# Variants of an antibody Fv against an Enterococcus transferase

Our target is a transferase from Enterococcus: MGSSERIKIGNNVFIGMKSRILKGVHIGNNVVIGANSLVNKDVSDDCVVAGNLAKVIMSLDEYYKKINNMKNP

Our starting Fv, with VH and VL each numbered sequentially, is: VH: QVQLVQSGAEVKKPGASVKVSCKASGYTITDYPMNWMRQAPGQGLEWMGWIFQKYSEITYADKFQGRVTFTLDTSISTAYMELSRLRSDDTAVYYCARHVMTAFGYYLDKWGQGTLVTVSS VL: DVVMTQSPLSLPVTLGQPASISCRSSQSVLFEGVGTFLHWYLQKPGQSPQLLIYLVSNRYWGVPDRFSGSGSGTDFTLKISRVEAEDVGVYYCMQDLYTPPTFGQGTKLEIK

Computed backbone of the complex, before any changes:
Amino acid sequence: MGSSERIKIGNNVFIGMKSRILKGVHIGNNVVIGANSLVNKDVSDDCVVAGNLAKVIMSLDEYYKKINNMKNP
Amino acid sequence: QVQLVQSGAEVKKPGASVKVSCKASGYTITDYPMNWMRQAPGQGLEWMGWIFQKYSEITYADKFQGRVTFTLDTSISTAYMELSRLRSDDTAVYYCARHVMTAFGYYLDKWGQGTLVTVSS
Amino acid sequence: DVVMTQSPLSLPVTLGQPASISCRSSQSVLFEGVGTFLHWYLQKPGQSPQLLIYLVSNRYWGVPDRFSGSGSGTDFTLKISRVEAEDVGVYYCMQDLYTPPTFGQGTKLEIK
Repeated sequence: MGSSERIKIGNNVFIGMKSRILKGVHIGNNVVIGANSLVNKDVSDDCVVAGNLAKVIMSLDEYYKKINNMKNP
Repeated sequence: QVQLVQSGAEVKKPGASVKVSCKASGYTITDYPMNWMRQAPGQGLEWMGWIFQKYSEITYADKFQGRVTFTLDTSISTAYMELSRLRSDDTAVYYCARHVMTAFGYYLDKWGQGTLVTVSS
Repeated sequence: DVVMTQSPLSLPVTLGQPASISCRSSQSVLFEGVGTFLHWYLQKPGQSPQLLIYLVSNRYWGVPDRFSGSGSGTDFTLKISRVEAEDVGVYYCMQDLYTPPTFGQGTKLEIK
């Protein structure tokens, strides 16, 4: 069954406020979607995406290093 | 250390294509986006797009969609930009540049030396 | 597209004097929790661009401390505390949070 109209979302996905995921888009595992993003393409595992239209910003590991560094400078 | 070395200058006629190479050393080219920019004589910088193989992403700026193709040959650590249906206003210096995306840095840190492409009849 | 607007576009400066370049983005380039995706590049005559400042205020490796960046929201500034002859070239601000990444028009710094 082709599910081009369905949204599929993997495990451990955070979706920021006011973001939209278009129909037919597949989101991988361990993904952060920044606020106010429009996701119009599939998103690979283990990354952070943001923007309208959304693009990869960094790996999820690098994102966590950044936010942990901000907590414990 | 990290270097990006581009192919030499080219002179082309309108309607032809050009393929610029960018050989990377000192890192794995699939781990970072490779960006392509151009700069017409006396003008500012214009982003043409990028290829980020780690996430299976190729993005072309709208202006170049349909005329430009980015490829990688990982066996020789080389990125390619091919621009087709050349016009005189495609005369520019073309640059490749590596994009760093870490917790501690987010920037284009290494640029190739540039490749002058001249399109004249 | 995010429009980056620089001023002035031409900046003649007496050697040893300070210089200041402004950049305004048409919208915020902040990603909350990560930073503001505004960077400064210098293109010396006949050379490819080189990174000076990333994420508003961080000096890239090897950049002299006479260069500093500041700003918030949509308004940003690059300052050179004492201009040297090697600082001649075109300065670009650039954002790369939103696609397409965009550059300012450039500010040509010259020694008068």

Every structure and binding effect we discuss is a computer prediction, and none has been measured.

## The VL loops

Trial 1 is VL V34D. With this mutation in place, the binder is predicted to bind far worse than the starting design. The valine, in CDR-L1, rests against Y63 on a target helix. With aspartate there is no reliable model of the complex, so we can only infer that a charge is costly against this aromatic ring. We keep valine.

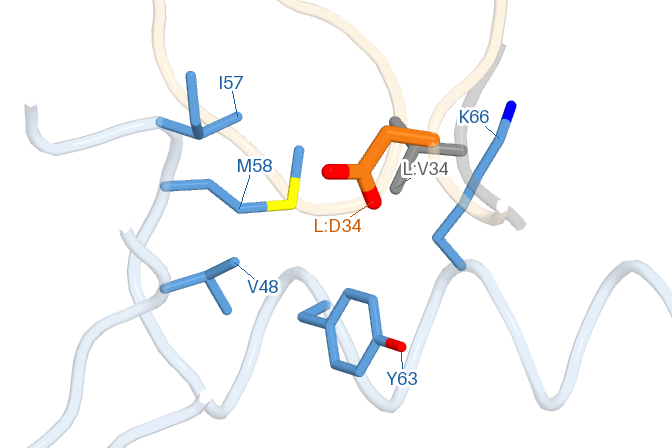
VL V34D, overlaid on the earlier pose near target M58, Y63 and K66, with the old side chain gray, the new one orange and target residues blue. Throughout, dashed lines are the polar contacts of just the one model drawn; the text counts only contacts that most of the models share.

Trial 2 is VL Y98H, and relative to the best design so far, predicted binding improves greatly. In CDR-L3, tyrosine lies against target G51, whereas histidine hydrogen-bonds to the backbone of target N52. Its neighbors join in: VL L97 meets target A50 and G51, and VL T99 pairs backbone to backbone with target L53. The smaller ring may let the two loops settle together. We carry H98 forward.

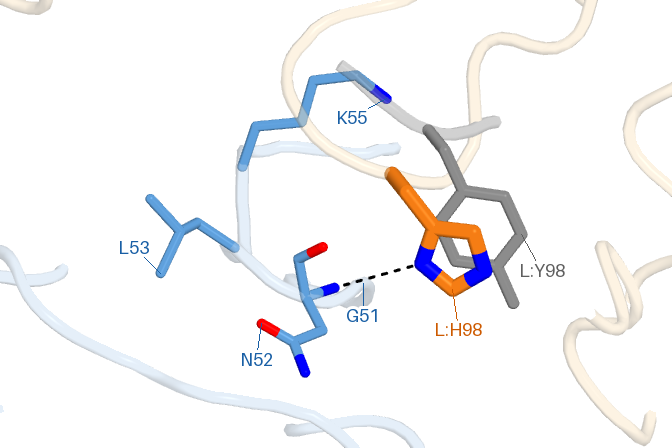
VL Y98H beside target G51, N52, L53 and K55.

Trial 3 combines VH F104L and VL L97E, which probably leave the binder holding on far less tightly, according to the prediction. Beforehand, the CDR-H3 phenylalanine only grazes target N69, while VL L97 lies on target A50 and G51 and bonds through its backbone to K55. The variant has no dependable pose. Burying a glutamate could be the problem, but we cannot separate the two mutations, and we keep neither.

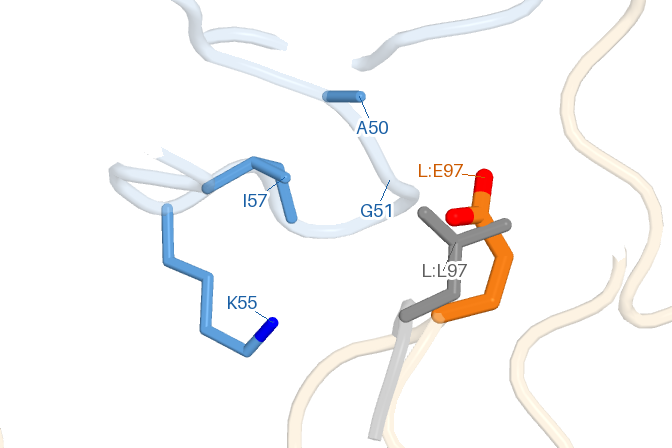
VL L97E, overlaid on the earlier pose, with target A50, G51, K55 and I57.

## Around the target strand from K55 to S59

In trial 4, with VH M101S and VL P101S in place, the binder is expected to bind better. In CDR-H3, methionine leans on target I57 and M58. Serine still touches M58 and adds a hydrogen bond to the I57 backbone, a natural partner for a small hydroxyl. VL position 101 just brushes target K55 either way.

Nearby, VH E57 gains contact with target K55 and a bond to the V56 backbone, while VH Y106 loses its bond to K55. Both serines go forward, and the credit belongs to the pair.

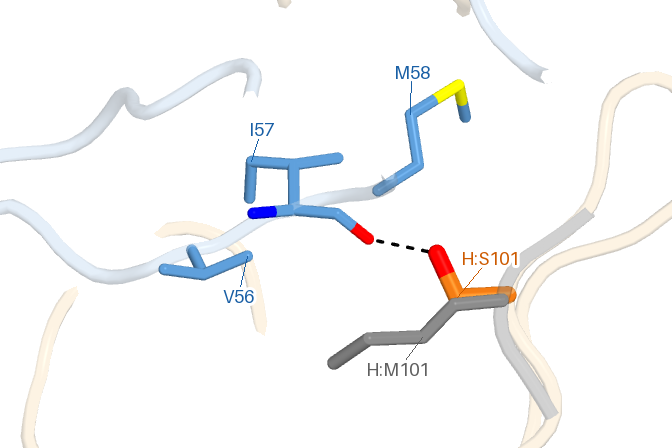
VH M101S beside target V56, I57 and M58.

Trial 5 brings VH Y55F and VL H98Q, and against the best design so far, computed binding deteriorates. In CDR-H2, phenylalanine preserves tyrosine's contacts with target S44, C47, V56 and S59. Glutamine preserves the bond to target N52, but the contact histidine makes here with G51 disappears, as does the backbone bond from VL T99 to target L53. That suggests a loosened CDR-L3, although the missing tyrosine hydroxyl may also matter. We drop both.

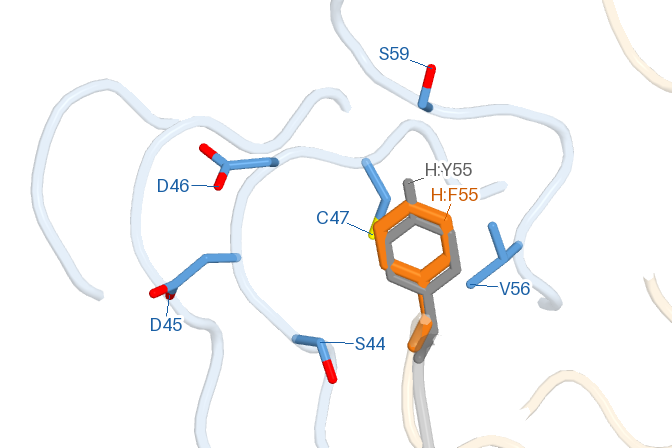
VH Y55F among target S44, D46, C47, V56 and S59.

Trial 6, VH S101V, is predicted to leave the binder attached less tightly. Valine has no hydroxyl to offer the backbone of target I57, and it only skims I57 and M58. Contact with target E62 also passes from VH T102 to VH A103. Alongside the earlier methionine, this suggests that a small polar side chain suits the spot better than a hydrophobic one. Serine stays.

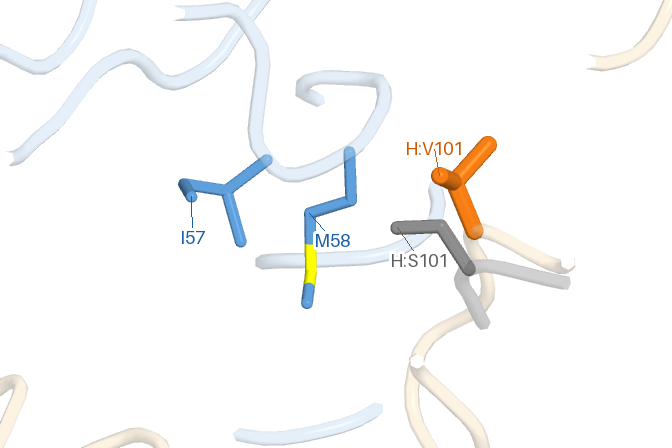
VH S101V next to target I57 and M58.

In trial 7, with VL S101Q in place, the modelled binder binds about as well as before. The longer glutamine reaches target K55, which gains a salt bridge with VL D96 and a hydrogen bond with VH Y106. VL H98 also settles against target N52. But that same lysine loses its contact with VH E57 and its bond to the VL L97 backbone. The exchanges seem to cancel, and we stay with serine.

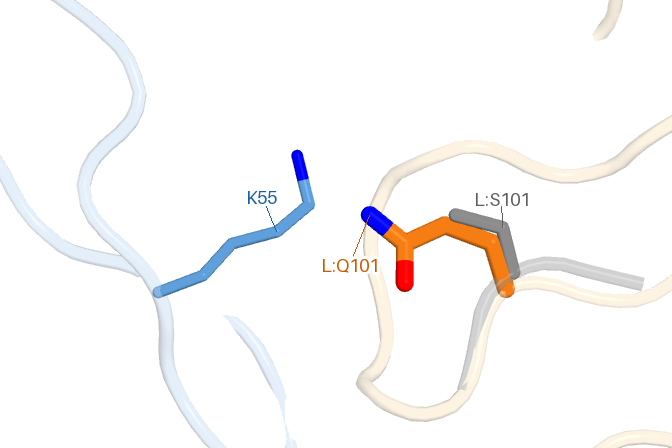
VL S101Q next to target K55.

## CDR-L1 and CDR-L3

Trial 8 is VL V34Q, and compared with the best design so far, predicted binding deteriorates sharply. Again we replace the valine that sits against target Y63, and again the complex cannot be placed with confidence. Glutamine is neutral, so charge alone cannot explain both this result and the aspartate one. More likely, this spot needs a nonpolar side chain. We retain valine.

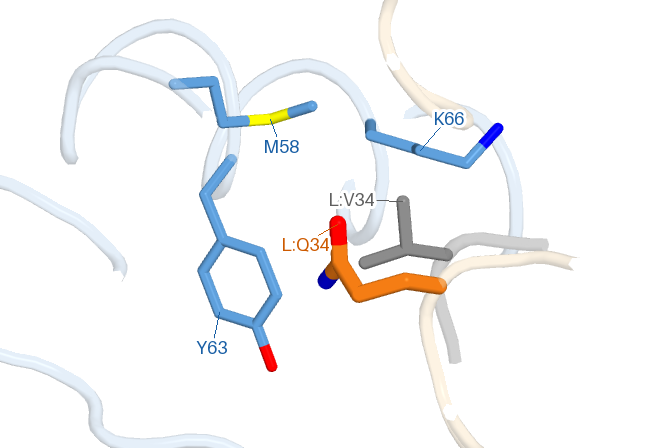
VL V34Q, overlaid on the earlier pose, with target M58, Y63 and K66.

Trial 9 pairs VL F37L with VL T99L, which in the prediction leave the binder holding about as tightly. The smaller residue at VL 37 almost loses touch with target I57. At VL 99, leucine gives up threonine's side-chain bond to target L53, but keeps the backbone pairing and lies against both L53 and K55.

Target K55 swaps partners as in trial 7, and VL V34 picks up target M58. New contacts may be offsetting lost ones. Neither mutation goes forward.

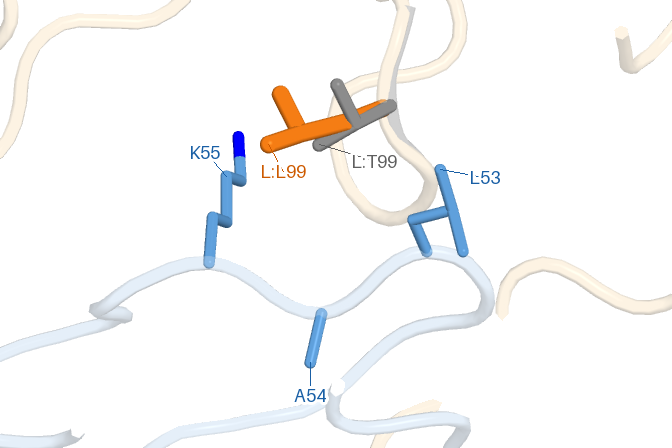
VL T99L alongside target L53, A54 and K55.

## CDR-H3 and the target helix

In trial 10, with VH T102K in place, the binder is predicted to bind better. Both threonine and lysine rest against E62 on the target helix, and VH A103 now touches it too. A positive charge near glutamate is plausibly favorable, though no salt bridge appears. Notice that VH S101 loses its bond to target I57 and its contact with M58, so a design can advance without them. We carry K102 forward.

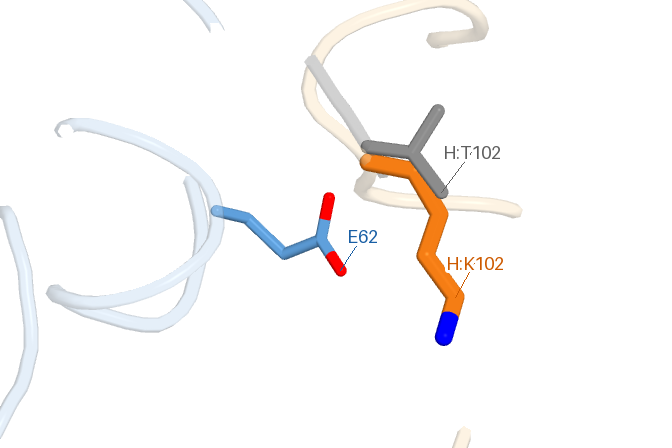
VH T102K beside target E62.

Trial 11 is VH Y106I, and relative to the best design so far, modelled binding weakens. Tyrosine lies on target I57, while isoleucine meets M58 instead. VH S101 recovers its contacts with that strand, but VH A103 lets go of target E62. We might infer that a short, branched side chain cannot cover I57 as the flat ring does. Tyrosine stays.

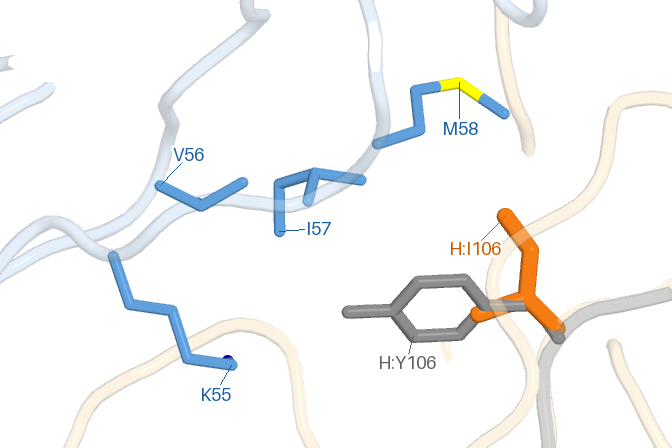
VH Y106I along target K55, V56, I57 and M58.

## Around target I57, Y63 and N52

Trial 12 combines VL V34I and VL H98Q, which are expected to leave the binder bound less tightly. Isoleucine keeps target Y63 and adds M58, while VL F31 gains target Y63 and VH S101 regains target M58. Glutamine still bonds to target N52, yet VL L97 loses target G51 and VL T99 loses its backbone pairing with target L53.

That pairing also vanishes in trial 5, which makes glutamine the suspect, although we have not seen it alone. We keep neither mutation.

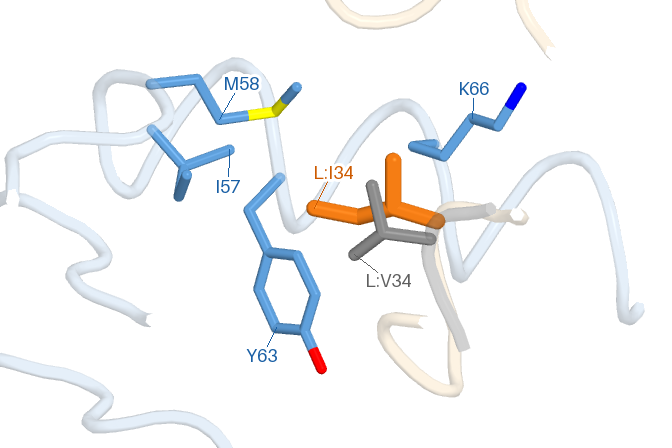
VL V34I among target I57, M58, Y63 and K66.

In trial 13, with VH Y106W in place, the binder is computed to bind far worse. Where tyrosine contacts I57 on the target strand, tryptophan contacts I67 on the helix. The larger ring may not fit the original site, forcing a different arrangement. So both a smaller and a larger side chain lose I57, and we keep tyrosine.

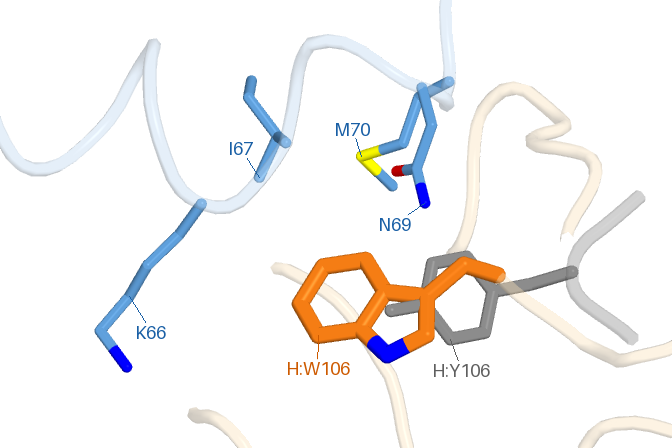
VH Y106W, with the old binder overlaid on the new pose, near target K66, I67, N69 and M70.

Trial 14 brings VH F104L and VL F31W, and against the best design so far, predicted binding falls steeply. Leucine scarcely reaches target N69, where phenylalanine now makes proper contact. Tryptophan touches the same target residues as VL F31: G34, V48, A50 and I57. VH S101 even regains its bond to target I57, and VL V34 reaches target K66.

These contacts do not explain so large a drop. VH F104L also appears in trial 3, but never alone, so the cause stays open. We discard both.

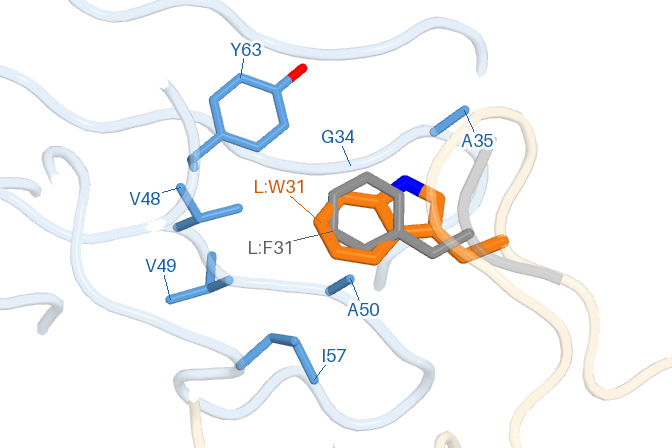
VL F31W among target G34, V48, A50, I57 and Y63.

Trial 15, VL F31S, probably leaves the binder with a looser grip, as modelled. The CDR-L1 phenylalanine spans target G34, V48, A50 and I57, whereas serine only brushes G34 and A50. VL V34 also loses target Y63. A small polar group presumably leaves this hydrophobic patch uncovered, and we retain phenylalanine.

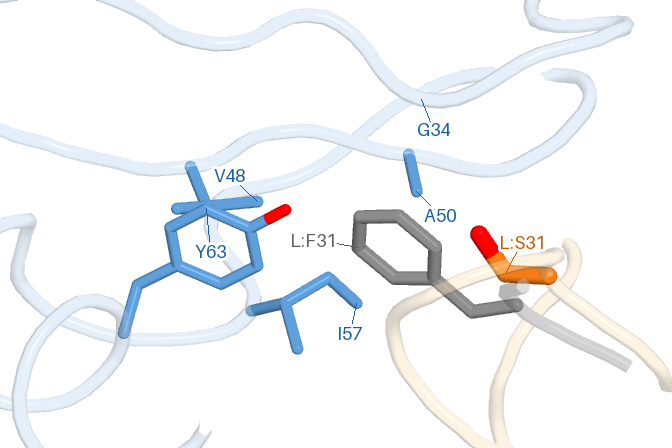
VL F31S facing target G34, V48, A50, I57 and Y63.

In trial 16, with VL G33L and VL H98Y in place, the binder is predicted to bind far worse. The glycine lightly touches target K66, I67 and M70, and the histidine bonds to the backbone of target N52. No trustworthy pose emerges for the variant. Restoring tyrosine reverses the favorable change of trial 2, and leucine may also crowd the helix, but we cannot divide the loss between them. Neither is kept.

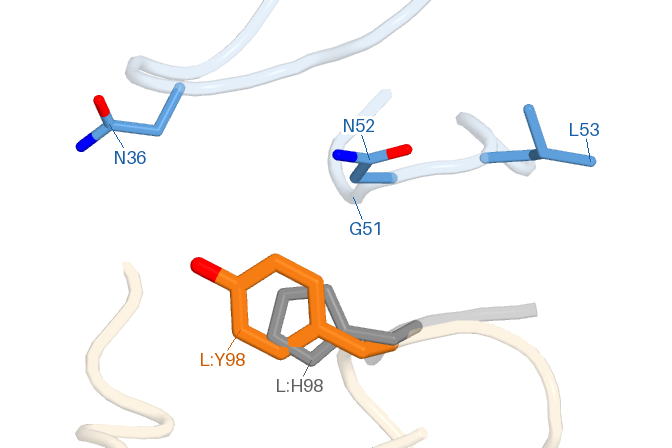
VL H98Y, overlaid on the earlier pose, with target N36, G51, N52 and L53.

## The whole interface

The best design overall comes from trial 10. It carries VH M101S, VH T102K, VL Y98H and VL P101S, and is predicted to bind far better than the start, with a confidently modelled interface.

Its sequence is: VH: QVQLVQSGAEVKKPGASVKVSCKASGYTITDYPMNWMRQAPGQGLEWMGWIFQKYSEITYADKFQGRVTFTLDTSISTAYMELSRLRSDDTAVYYCARHVSKAFGYYLDKWGQGTLVTVSS VL: DVVMTQSPLSLPVTLGQPASISCRSSQSVLFEGVGTFLHWYLQKPGQSPQLLIYLVSNRYWGVPDRFSGSGSGTDFTLKISRVEAEDVGVYYCMQDLHTPSTFGQGTKLEIK

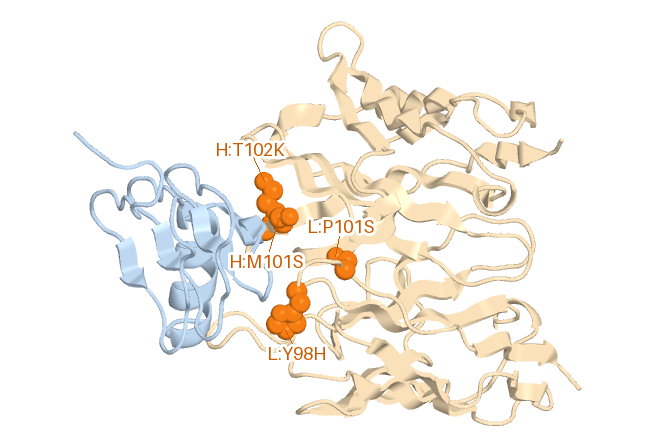
The final complex, with the target pale blue, the binder pale orange and side chains that differ from the start as orange spheres.

So what does this target want? The predictions favor closely sized side chains over its hydrophobic surface: phenylalanine at VL 31 across target V48, A50 and I57, valine at VL 34 against target Y63, and tyrosine at VH 106 on target I57. The aromatic VH W50, F52 and Y55 cover target K55, V56 and their surroundings, although no trial tests them individually.

Along the target loop from G51 to L53, the predictions favor backbone hydrogen bonds, with histidine at VL 98 giving the clearest single gain. They also favor lysine at VH 102 near target E62, and serine over valine at VH 101. VL 101 accepts serine or glutamine about equally.

They disfavor polar or charged residues at VL 34, serine at VL 31, tyrosine at VL 98, and isoleucine or tryptophan at VH 106. And they caution us against judging a design by its new contacts alone, since several variants add contacts with no gain in predicted binding.